Mutations in a minibinder against a Methanopyri metal-binding protein

The target was a metal-binding protein from Methanopyri, or possibly one domain of it. Its site was a mostly helical surface of hydrophobic side chains mixed with charged ones.

Target sequence: MRKDELYLLHSVLYYVVRFLEQEGYLSEEDLEPYHEFEVYPGHLHKTKLQHKCAVFILAYILADVVSREGREKDRSFGKAEGLVHRIQQLLDELFETLEMRGEKVPEKLVRST

The starting binder had 63 residues and met the site with two helices: QSLTELIRMLEEKFYEFLDELAKSPHESPKEKKEIIEEFLEYFIEILKKILERIVEDDEDEEQ

All structures and binding outcomes described here came from computation, and none was measured. Each design added mutations to the working design, meaning the best binder up to that point.

1. Asparagine in place of Phe14, tryptophan in place of Phe17 and valine in place of Leu47 were predicted to weaken binding greatly. Trp17 still lay against target Phe19, but Asn14 kept target Tyr15 while losing Val16, and Val47 only grazed target Leu13 and Ala59, where leucine had packed. Reduced hydrophobic coverage on both helices was the likely cause. The starting binder remained the working design.

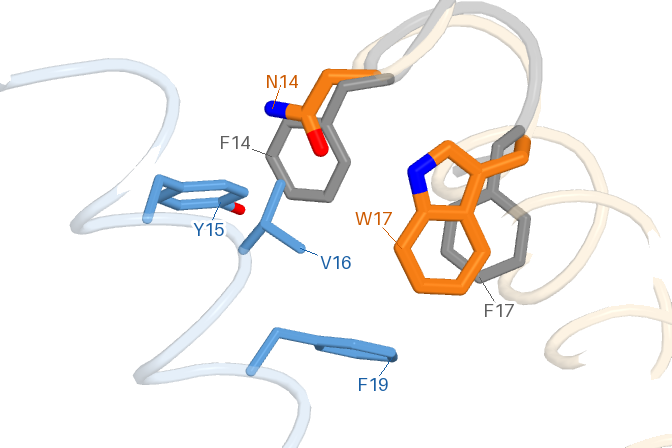
Asparagine in place of Phe14 and tryptophan in place of Phe17, with old side chains gray, new ones orange and target Tyr15, Val16 and Phe19 blue. These views use one predicted model apiece and draw its polar contacts as dashes; a bond that most other predictions lack is treated as absent in the text.

2. Predicted binding fell sharply with asparagine in place of Ile36, phenylalanine in place of Ile44 and tyrosine in place of Asp58. Asn36 set a polar amide against target Phe19 and Tyr25, Phe44 exchanged target Leu62 for Ala80, and Tyr58 traded a salt bridge with target Lys52 for packing against Leu90 and Leu94. Binder Leu40 and Leu47 also lost contacts, suggesting that the ring at 44 disturbed its neighbours.

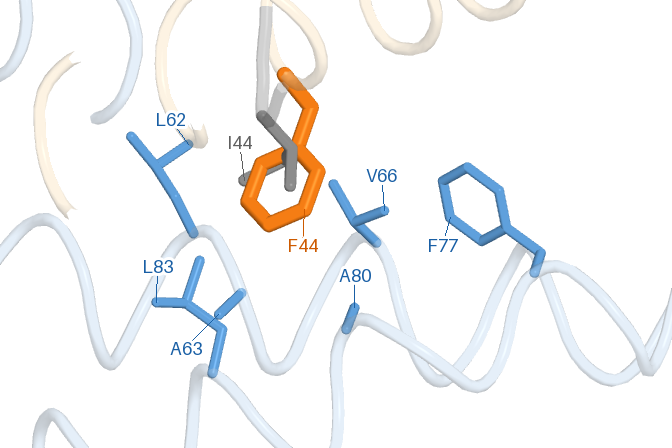
Phenylalanine in place of Ile44, among target Leu62, Ala63, Val66, Ala80 and Leu83.

3. Tyrosine in place of Leu10, tryptophan in place of Phe43 and serine in place of Ile44 made modelled binding much weaker. Tyr10 added target Leu13, while Trp43 shifted from target Val12 and Leu13 toward Phe19. Ser44 retained only target Val66, probably being too small and polar for the hydrophobic patch that isoleucine had covered.

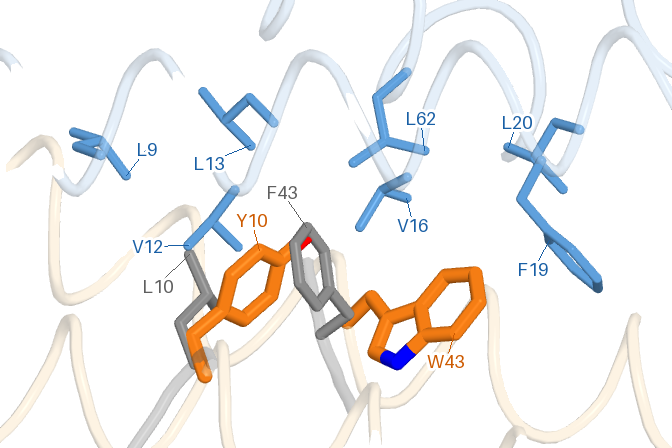
Tryptophan in place of Phe43 and tyrosine in place of Leu10, with target Val12, Leu13, Val16 and Phe19.

4. Phenylalanine in place of both Leu3 and Ile54, with aspartate in place of Glu34, left predicted binding about the same. Phe3 added target Glu5, Phe54 added target Leu6 and Lys52, and Asp34 formed a salt bridge with target Lys73. The extra contacts brought no evident benefit, and the mutations were not kept.

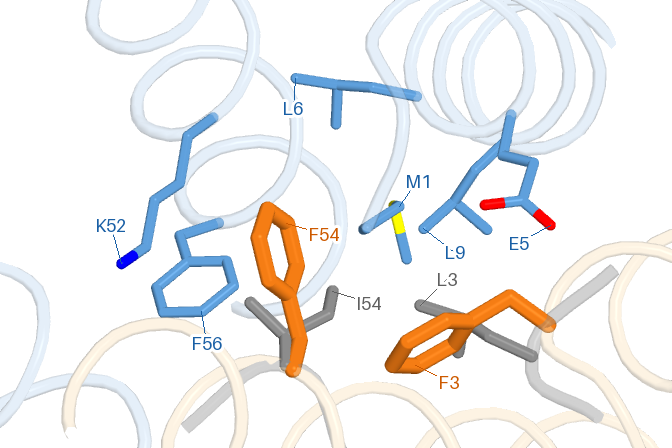
Phenylalanine in place of Ile54 and Leu3, near target Met1, Glu5, Leu6, Lys52 and Phe56.

5. Arginine in place of Glu11, leucine in place of Phe17 and tyrosine in place of Glu37 were predicted to strengthen binding. Glu37 had paired with target Lys73 but sat close to the like charge of target Glu69. Tyr37 instead hydrogen-bonded to Glu69 and packed among target Tyr25, Lys73, Arg75 and Phe77, while binder Glu34 and Glu41 gained salt bridges to Arg75. Arg11 and Leu17 still touched target Val12 and Phe19, respectively. Relief of charge repulsion was a plausible reason, although no mutation was tested alone. This became the working design.

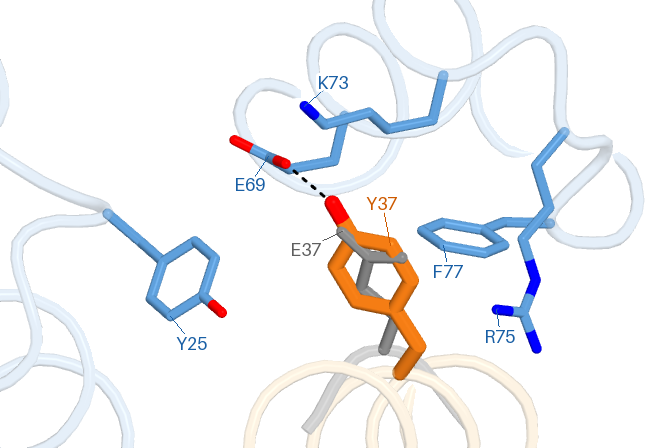
Tyrosine in place of Glu37, with target Tyr25, Glu69, Lys73, Arg75 and Phe77.

6. With methionine in place of Leu40, glycine in place of Glu41 and isoleucine in place of Asp57, computed binding strengthened. The flexible Met40 kept target Val66 and exchanged Leu20 for Tyr25 and Glu69. Gly41 gave up the salt bridge to target Arg75, and Ile57, like the aspartate before it, only brushed target Met1. These contacts did not clearly explain the gain. All three mutations joined the working design.

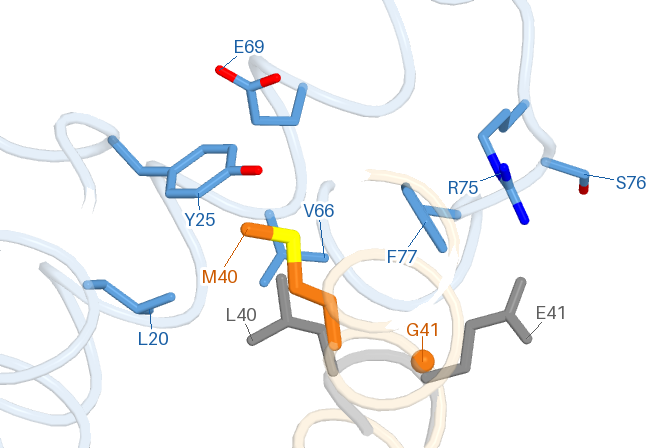
Methionine in place of Leu40 and glycine in place of Glu41, near target Leu20, Tyr25, Val66, Glu69 and Arg75.

7. Tyrosine in place of Thr4, methionine in place of Phe43 and phenylalanine in place of Ile50 weakened predicted binding. Tyr4 rested against target Leu8, without the hydrogen bonds that threonine had made to target Glu5. Met43 moved from target Val16 to Leu62, while Phe50 stayed on target Leu9. Losing either the polar anchor at 4 or the aromatic packing at 43 could have been responsible.

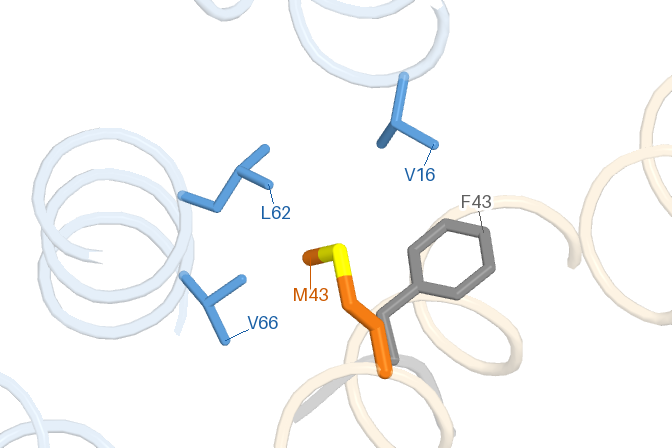
Methionine in place of Phe43, beside target Val16, Leu62 and Val66.

8. Lysine in place of Arg11, aspartate in place of Glu38 and histidine in place of Glu45 made little difference to modelled binding. Lys11 lay against target Val12 as arginine had, presumably through the hydrocarbon part of its side chain. Binder positions 38 and 45 had at most glancing contact with the target before and after, which probably explained their tolerance.

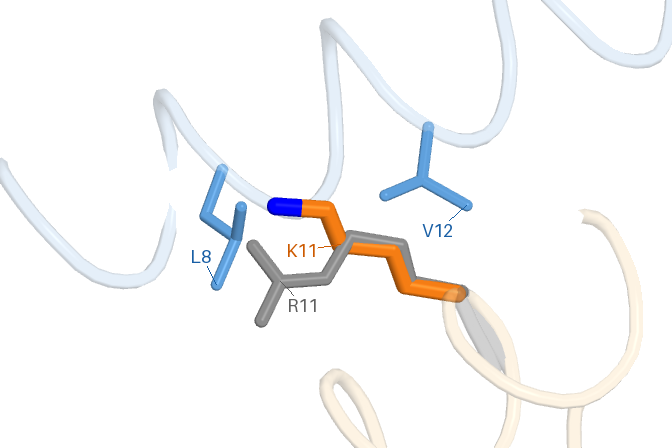
Lysine in place of Arg11, near target Leu8 and Val12.

9. A design with isoleucine in place of Leu10, methionine in place of Arg11 and leucine in place of Met40 was predicted to bind about as well as the working design. Ile10 lost target Leu13, but both it and Met11 touched target Val12. The restored Leu40 packed against target Leu20, Val66 and Phe77. This suggested that methionine at 40 was not essential to the gain in design 6.

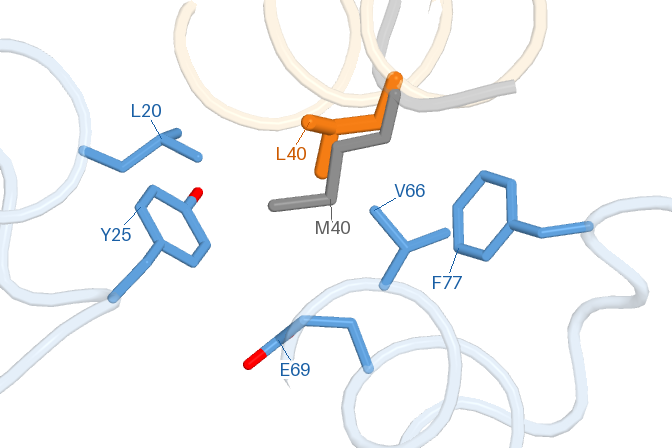
Leucine in place of Met40, among target Leu20, Tyr25, Val66, Glu69 and Phe77.

10. Phenylalanine in place of both Leu18 and Tyr37, with histidine in place of Leu21, was expected to weaken binding. Phe18 and His21 stayed on target Phe19, and His21 hydrogen-bonded to target Glu23, which lost its salt bridge with binder Lys32. Lacking a hydroxyl, Phe37 lost the hydrogen bond to target Glu69 and shifted from target Lys73 and Arg75 toward Val65 and Val66. The cost could have come from either rearrangement.

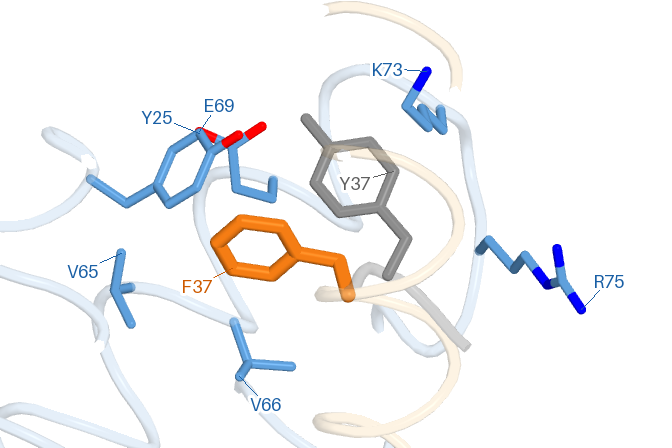
Phenylalanine in place of Tyr37, with target Tyr25, Val65, Val66, Glu69, Lys73 and Arg75.

11. Alanine in place of Met40, tyrosine in place of Ile44 and serine in place of Asp58 brought a large drop in predicted binding. The short Ala40 made no lasting contact with the target. Tyr44 lost target Ala63 and put a bulky, more polar side chain against Val66, Ala80 and Leu83. Ser58 replaced the salt bridge to target Lys52 with a hydrogen bond. Poorer hydrophobic fit at 40 and 44 seemed the likeliest cause.

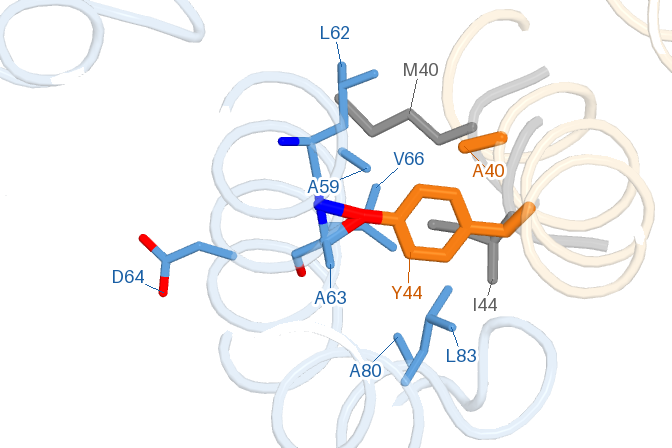
Tyrosine in place of Ile44 and alanine in place of Met40, near target Ala63, Val66, Ala80 and Leu83.

12. With tyrosine in place of both Ile7 and Ile50, and valine in place of Ile36, computed binding was far weaker. Both replaced isoleucines at 7 and 50 had covered target Leu9. Tyr7 instead lay on target Leu8 and Val12, and Tyr50 found no stable partner, suggesting that the rings fitted poorly around Leu9. The shorter Val36 lost target Phe19, and the salt bridge from binder Lys32 to target Glu23 also disappeared.

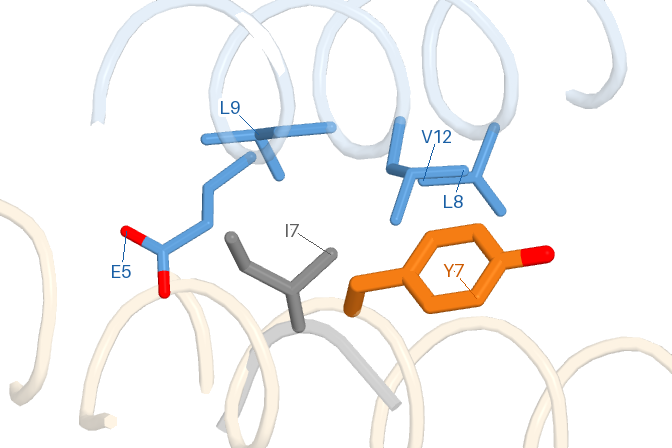
Tyrosine in place of Ile7, beside target Glu5, Leu8, Leu9 and Val12.

13. Phenylalanine in place of Leu10 and glutamine in place of both Lys33 and Glu34 left modelled binding essentially unchanged. Phe10 covered target Val12 and Leu13 just as leucine had. Gln33 removed a like charge near target Lys73 but loosened contact with Tyr25, and Gln34 turned a salt bridge with target Arg75 into a hydrogen bond. These effects may have been small or may have cancelled.

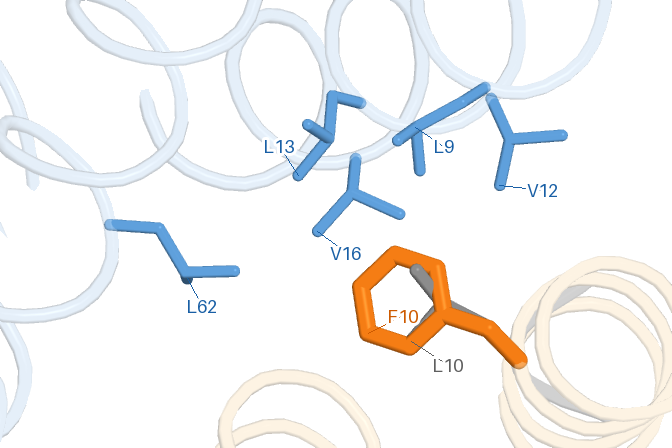
Phenylalanine in place of Leu10, with target Leu9, Val12, Leu13 and Val16.

14. Glutamate in place of Phe14, phenylalanine in place of Leu17 and histidine in place of Ile44 were predicted to weaken binding severely. Glu14 lost target Phe19 and brought a charge against Tyr15 and Val16. His44 lost target Ala63 and set a polar ring among Val66, Ala80 and Leu83. Phe17, the starting residue, still touched target Phe19. Burying polar groups strips away their water, so the mutations at 14 and 44 were the main suspects.

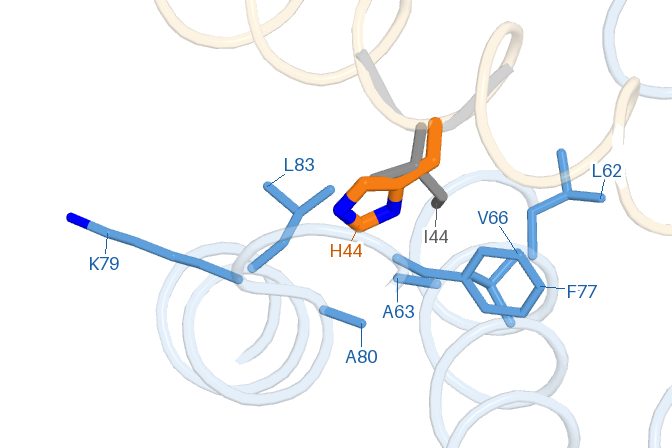
Histidine in place of Ile44, among target Ala63, Val66, Ala80 and Leu83.

15. With lysine in place of Arg11, leucine in place of Tyr37 and isoleucine in place of Leu51, predicted binding held roughly steady. Lys11 kept target Val12, while Ile51 kept target Phe56 but lost Leu83 and Ile87. Leu37 touched only target Glu69, with no hydrogen bond. New salt bridges from binder Lys33 and Glu34 to target Glu69 and Lys73 may have compensated, but the tyrosine appeared dispensable.

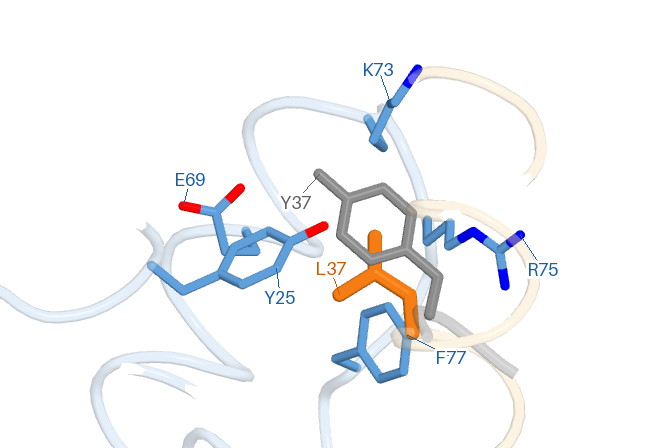
Leucine in place of Tyr37, near target Tyr25, Glu69, Lys73 and Arg75.

16. Arginine in place of Lys32, lysine in place of Tyr37 and glycine in place of Lys48 had no clear effect on computed binding. Arg32 preserved the salt bridge to target Glu23, whereas Lys37 and Gly48 scarcely reached target Glu69 and Leu83, respectively. The tyrosine's contacts were again lost without evident cost, supporting the idea that removing glutamate from 37 had mattered more than adding a ring.

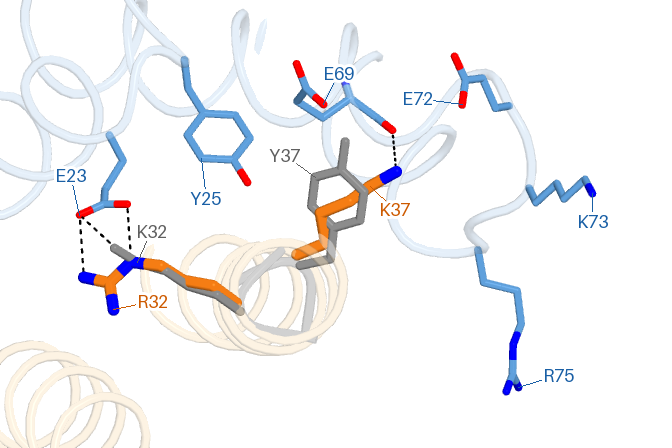
Lysine in place of Tyr37 and arginine in place of Lys32, with target Glu23, Tyr25, Glu69 and Lys73.

Design 6 was the best overall, with a confidently modelled interface and stronger predicted binding than the starting binder. It carried Arg11, Leu17 and Tyr37 from design 5, together with its own Met40, Gly41 and Ile57.

Final sequence: QSLTELIRMLREKFYELLDELAKSPHESPKEKKEIIYEFMGYFIEILKKILERIVEIDEDEEQ

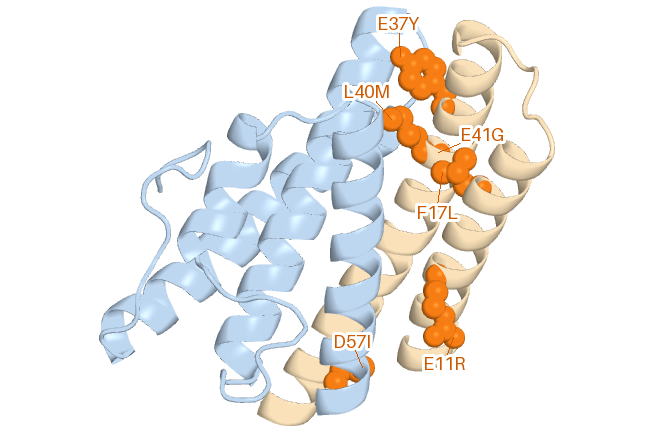
The final complex, with the target pale blue, the binder pale orange and side chains that differ from the start as orange spheres.

The predictions favored a closely fitted hydrophobic face across both binder helices, although mutations always came in groups and individual preferences were inferred. On the first helix, this meant isoleucine at 7 against target Leu8 and Leu9, phenylalanine at 14 against target Tyr15, Val16 and Phe19, and leucines at 17, 18 and 21 around that same Phe19. On the second, it meant isoleucine at 36, methionine or leucine at 40, phenylalanine at 43, and large aliphatic side chains at 44, 47, 50 and 51. Every design that replaced binder Ile44, whether with phenylalanine, serine, tyrosine or histidine, was predicted to bind far more weakly.

Around that face, the favored designs kept threonine at 4 for target Glu5, a positive side chain at 32 for target Glu23 and aspartate at 58 for target Lys52. Binder position 37 accepted tyrosine, leucine or lysine, position 10 several hydrophobic residues, and position 11 arginine, lysine or methionine. The predictions argued against a negative charge at 37 beside target Glu69, polar residues at 14 or 44, rings at 44, tyrosines at 7 and 50, and shortened side chains at 36, 40 or 47.